# Substitutions in a minibinder against a putative pre-16S rRNA nuclease

Target, a bacterial putative pre-16S rRNA nuclease: MSYKRYLGLDVGTKRIGSAISDPLAITAQPLKVISRLPENKAIEEIKKICNEYNVETIIAGLPKNMDGTLGFQAEDVMTFVEKITAKIGIEVKLEDERLTSKAAERYLIEQNKKPSKNRGLIDITSAILILQQYLDKRSK

Starting binder: SPGRIYREAKKAFEEFYEKARRRGDELAAEMALWHIDFLEKNPVFANIYGNMIVEKLRKHFFQ

This is the structural model for those sequences.
């Protein structure tokens, strides 16, 4: 498949949730959870995904504090994203995830999935919502 | 046996496929088949996300 694809990432300190756009970049699809550590293996796994799906742009969530300021989590994501760009050469765009992070938990609760027992599903759902938010804005 | 959301989403994509074919919309028909294949290969994800995905595609092609 030769279509341009978009990869969504919810970058956490322990796990990275991932989502991939469909071939026309209309919908975000679940992909998988990637272990954050060791970090070089996480980046290699992201590189493999980008090659497999012909990813042209990565969309990573930026976990700002609820007041809009940058905390430790936001700085950790920004540092990780710089390493992705340096090692893989694919553009990474940051997407405000304050609304999507809470929406992911609410969505799974509505699907009768306990967040504490389904941490990987939270990460994947967050990645879907981050990517879908970007795709919705792009198509306008 | 697949869950309710999986069955509802798959049926919706099958109807979406037939509507796309009747209109001669090859791109929409291809996307419907792609998603049917995705749901069949990923039933756990389909049972969680299927309705969300169907709604997004339906709005794009038919609204």
């Amino acid at each position: 498949m030769s279509y341009k694809r978009y990869l969504g990432l919810d970058v956490g300190t322990k796990r990275i949730g991932s989502a991939i756009s469909d071939p026309l970049a209309i919908t975000a699809q679940p992909l998988k959870v990637i272990s954050r550590l060791p970090e070089n293996k996480a980046i290699e796994e992201i590189k493999k995904i980008c090659n497999e799906y012909n990813v042209e742009t990565i969309i990573a969530g930026l976990p700002k504090n609820m007041d809009g300021t940058l905390g430790f989590q936001a700085e950790d994501v920004m540092t990780f994203v710089e390493k992705i760009t340096a090692k893989i050469g694919i553009e990474v765009k940051l997407e405000d995830e304050r609304l999507t992070s809470k929406a992911a938990e609410r969505y799974l609760i509505e699907q009768n999935k306990k967040p504490s027992k389904n941490r990987g599903l939270i990460d994947i759902t967050s990645a879907i919502l981050i990517l879908q938010q970007y795709l919705d804005k792009r198509s306008k | 046996s697949p869950g309710r959301i999986y069955r509802e989403a798959k049926k919706a994509f099958e109807e979406f496929y037939e509507k796309a074919r009747r209109r001669g919309d090859e791109l929409a028909a291809e996307m419907a088949l792609w998603h049917i294949d995705f749901l069949e290969k990923n039933p756990v994800f389909a049972n969680i996300y299927g309705n969300m995905i169907v709604e997004k595609l339906r709005k794009h092609f038919f609204q």

All structures and binding effects were predicted by computation, and none was measured.

1. Substitution of I to W at binder position 53 greatly improved predicted affinity over the starting sequence. In helix 3, I53 had contacted only target Q29, whereas W53 spanned target T27, Q29 and P30 and hydrogen-bonded to the backbone of A28. The indole probably suited this strand by combining a broad surface with a hydrogen-bond donor. This design became the parent sequence.

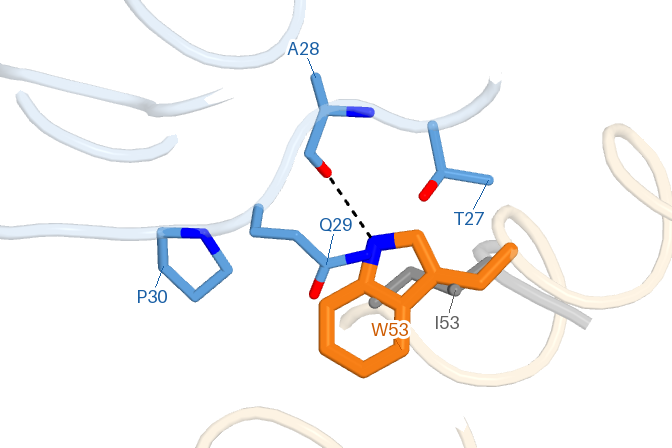
I to W at position 53, with the old side chain gray, the new one orange, and target T27, A28, Q29 and P30 blue. Dashes in these pictures mark polar contacts in a single prediction; only those that persist from model to model count as bonds in the text.

2. With I to D at position 48 and F to L at position 61 included, the binder was predicted to fall far short of the parent sequence. No reliable complex emerged. Binder I48 had rested against target K113 and L121, and F61 against target I26, so added charge or reduced nonpolar surface may have been responsible.

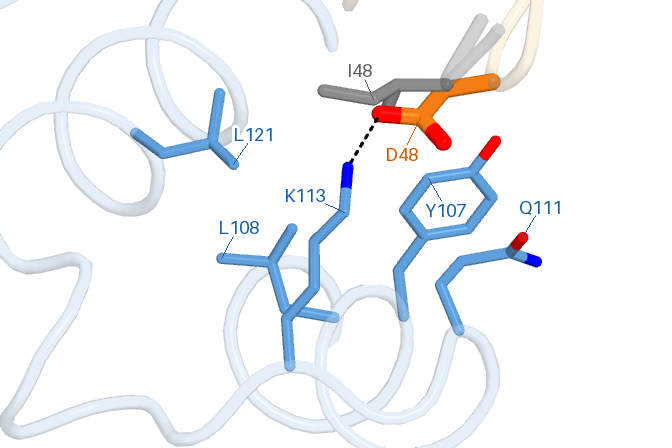
I to D at position 48, with target Y107, K113 and L121.

3. Together, F to L at position 45 and W to N at position 53 were expected to weaken binding. L45 kept target P30 but lost I124. N53 preserved the hydrogen bond to target A28 but no longer covered Q29 or P30, suggesting that this bond could not make up for the loss of two rings.

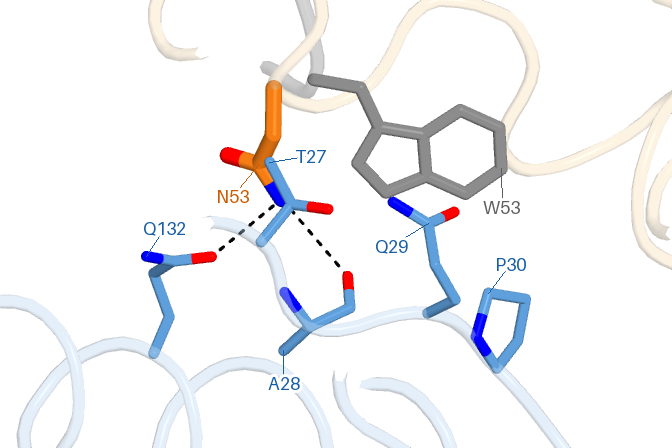
W to N at position 53, with target T27, A28, Q29 and P30.

4. With Y to I at position 49 and K to L at position 56, the modelled interaction suffered severely. I49 retained target Y107 and I128 but gave up P30 and the hydrogen bond to T125. Uncharged L56 could not keep the salt bridge to target D136. Either loss could have contributed.

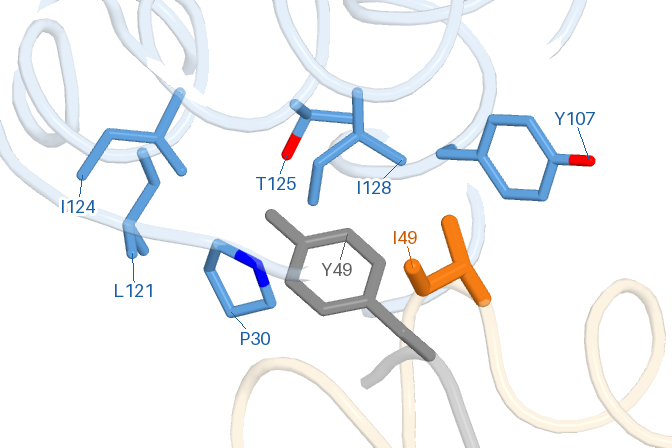
Y to I at position 49, with target P30, Y107, T125 and I128.

5. The design with L to F at position 27 and F to I at position 45 placed far below the parent sequence in predicted binding. Binder L27 had met target L24, and F45 had met target P30 and I124. Both substitutions kept nonpolar character, which pointed to a problem of shape, but the complex was too uncertain to confirm it.

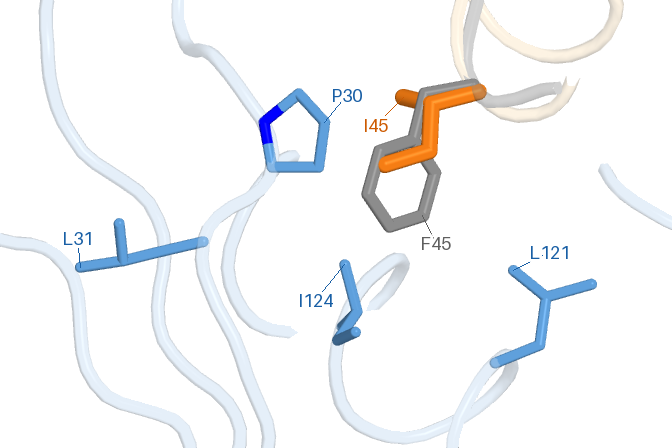
F to I at position 45, overlaid on the parent's pose, with target P30 and I124.

6. Once Y to R at position 49 and H to R at position 60 were made, the parent sequence remained by far the better predicted binder. The variant could not be positioned reliably. Y49 had lain among target P30, Y107, T125 and I128, and H60 against target I26, largely nonpolar surroundings that may have accommodated charge poorly.

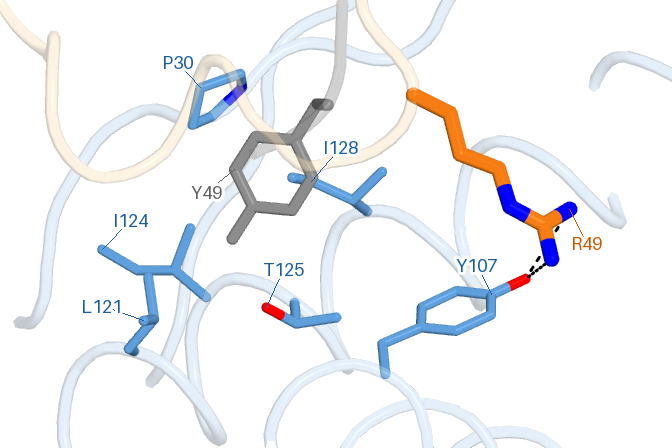
Y to R at position 49, with target P30, Y107, T125 and I128.

7. Substitution of F to M at position 45 left predicted affinity about the same. M45 stayed against target P30 and exchanged I124 for L121, so a flexible nonpolar chain apparently could stand in for the ring. The parent sequence was kept.

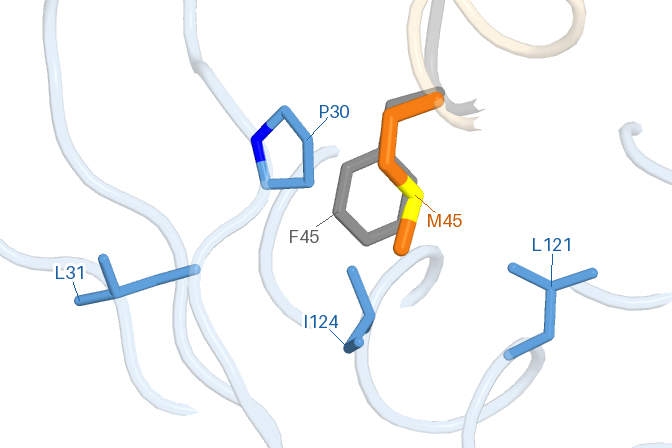
F to M at position 45, with target P30, L121 and I124.

8. With Y to M at position 49 included, the binder was predicted to track the parent sequence closely. M49 lost the hydrogen bond to target T125 but lay against Y107, I128 and, newly, L129. The hydroxyl thus seemed dispensable when a long nonpolar chain occupied the site. The parent sequence was again kept.

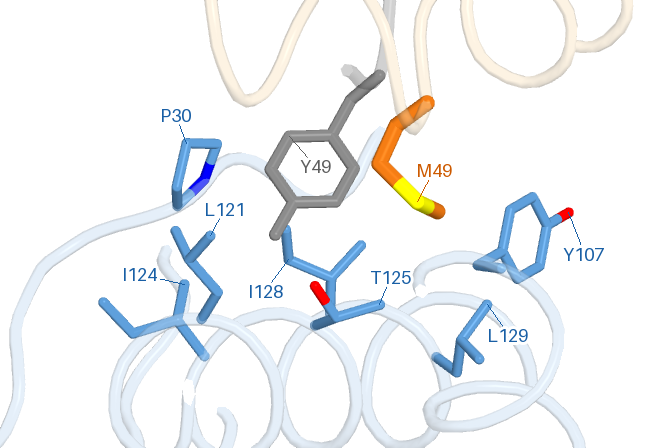
Y to M at position 49, with target Y107, T125, I128 and L129.

9. The expectation for W to T at position 34 was weaker binding. In helix 2, W34 had covered target D22, P23 and Q29, whereas T34 made no lasting contact, and binder W53 also lost Q29. Threonine was probably too short to reach the target.

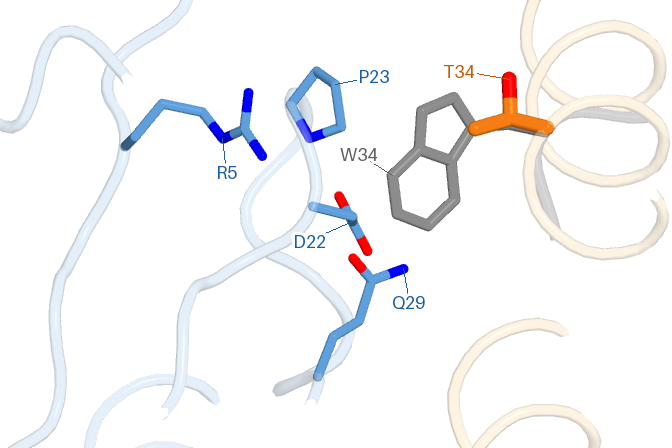
W to T at position 34, with target D22, P23 and Q29.

10. For the design with E to D at position 30, K to T at position 56 and H to I at position 60, the computed interaction suffered greatly. D30 lost touch with target M1, and T56 traded target Q132 and the D136 salt bridge for I26 and T27. I60 still met target I26. As in design 4, the broken salt bridge was a plausible cause that was not tested alone.

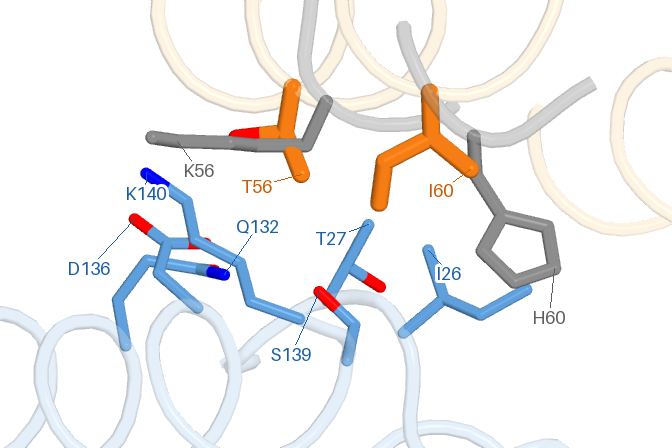
K to T at position 56 and H to I at position 60, with target I26, T27, Q132 and D136.

11. Combining H to Y at position 35, L to Q at position 57 and F to I at position 61 placed predicted binding far below that of the parent sequence. H35 had hydrogen-bonded to target T27 and Q29, while binder L57 and F61 had contacted target I26. Either patch may have been disturbed, but no dependable model showed which.

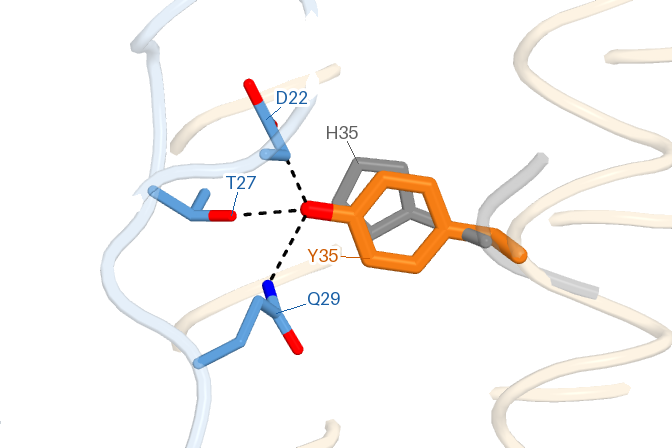
H to Y at position 35, with target D22, T27 and Q29.

12. When F to E at position 38, F to M at position 45 and L to F at position 57 were made, the parent sequence was outperformed in predicted binding. E38 only grazed target Q29, F57 only grazed target I26, and M45 met target P30 and L121. These contacts did not explain the gain, although binder H35 acquired a hydrogen bond to target D22, which may have helped. All three substitutions entered the parent sequence.

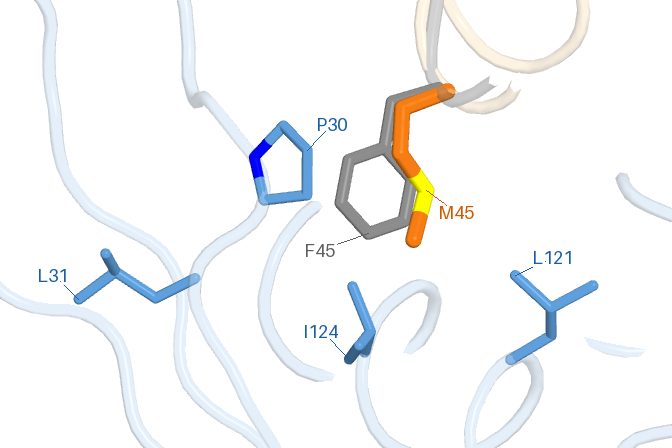
F to M at position 45, with target P30, L121 and I124.

13. Substitution of M to D at position 52 sharply diminished predicted affinity and left the binding mode unresolved. M52, in helix 3, had leaned on target I128. A carboxylate there would probably have had to shed water without gaining a polar partner.

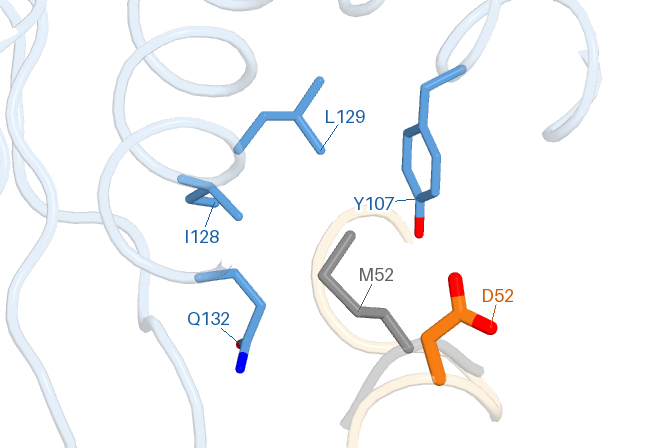
M to D at position 52, overlaid on the parent's pose, with target Y107, I128 and Q132.

14. Carrying E to D at position 30, H to Q at position 35 and F to E at position 61, the binder was predicted to trail the parent sequence by a wide margin. Neither D30 nor E61 held a steady contact, so target I26 lost an aromatic partner. Q35 hydrogen-bonded to target Q29 instead of D22 and T27. The effects could not be separated.

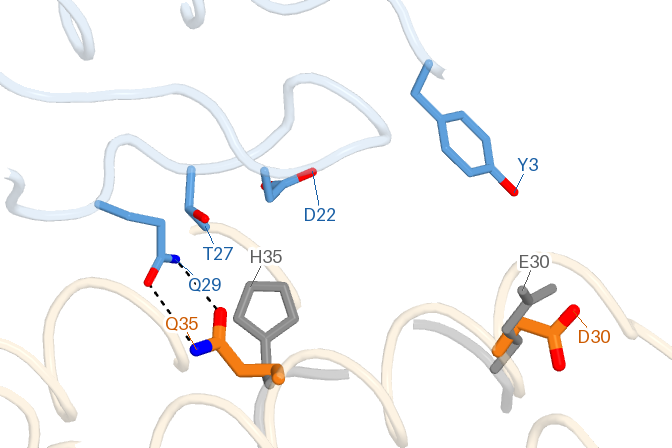
H to Q at position 35 and E to D at position 30, with target Y3, D22, T27 and Q29.

15. Together, E to W at position 30 and Y to M at position 49 were expected to strengthen binding. E30 had scarcely reached target Y3, whereas W30 lay against both Y3 and P23, rings well suited to an indole. M49 kept target Y107 and I128, and binder N47 gained a hydrogen bond to target Q111. The near neutrality of M49 in design 8 hinted at a role for W30, though that comparison involved a different parent. Both substitutions were carried forward.

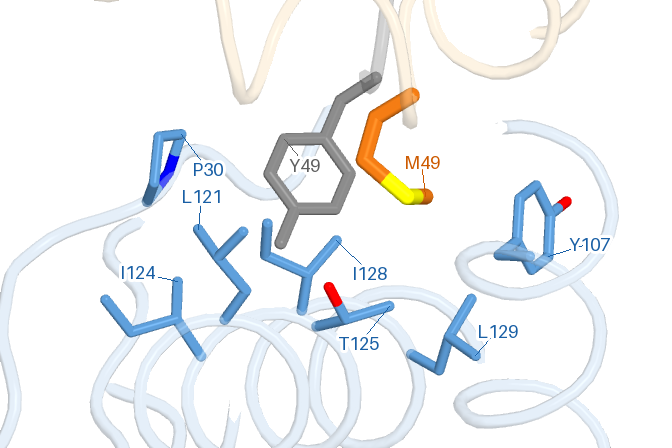
Y to M at position 49, with target Y107, T125 and I128.

16. With M to L at position 31 and W to F at position 34, the modelled interaction was essentially unaffected. L31 exchanged target P23 for I26, and F34 kept target D22 and P23 while losing Q29. The pair apparently still covered this loop adequately, but was not adopted.

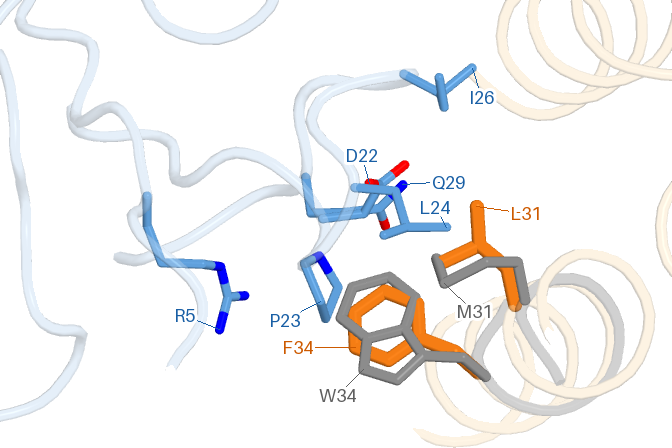
M to L at position 31 and W to F at position 34, with target D22, P23, L24, I26 and Q29.

Design 15 was the best overall, with a confidently modelled interface and far better predicted binding than the starting sequence. It carried W30, E38, M45, M49, W53 and F57.

Final binder: SPGRIYREAKKAFEEFYEKARRRGDELAAWMALWHIDELEKNPVMANIMGNMWVEKFRKHFFQ

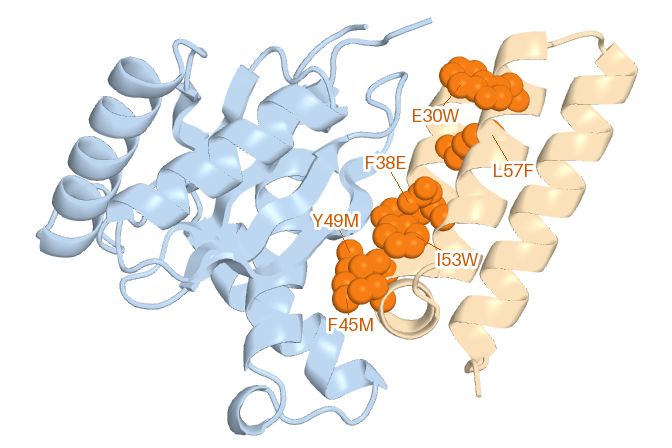
The whole final complex, with the target pale blue, the binder pale orange and side chains that differ from the start as orange spheres.

The predictions most clearly favored tryptophan at binder position 53, covering the target strand from T27 to P30 and bonding to its backbone. In helix 2, they favored large nonpolar side chains at positions 30, 31 (M or L) and 34 (W or F) around the target loop from D22 to L24, with H35 bonding to target T27. In helix 3, F or M at position 45, Y or M at 49, and nonpolar I48 and M52 suited the surface around target P30, Y107, I124 and I128. The better designs also kept K56 opposite target D136, and H60 and F61 against target I26. Taken singly, a short side chain at position 34 and an acid at 52 were disfavored. Charge at 48, 49, 60 or 61, isoleucine at 45 or 49, and replacement of H35 or K56 also fared poorly, although each was tested only alongside other substitutions.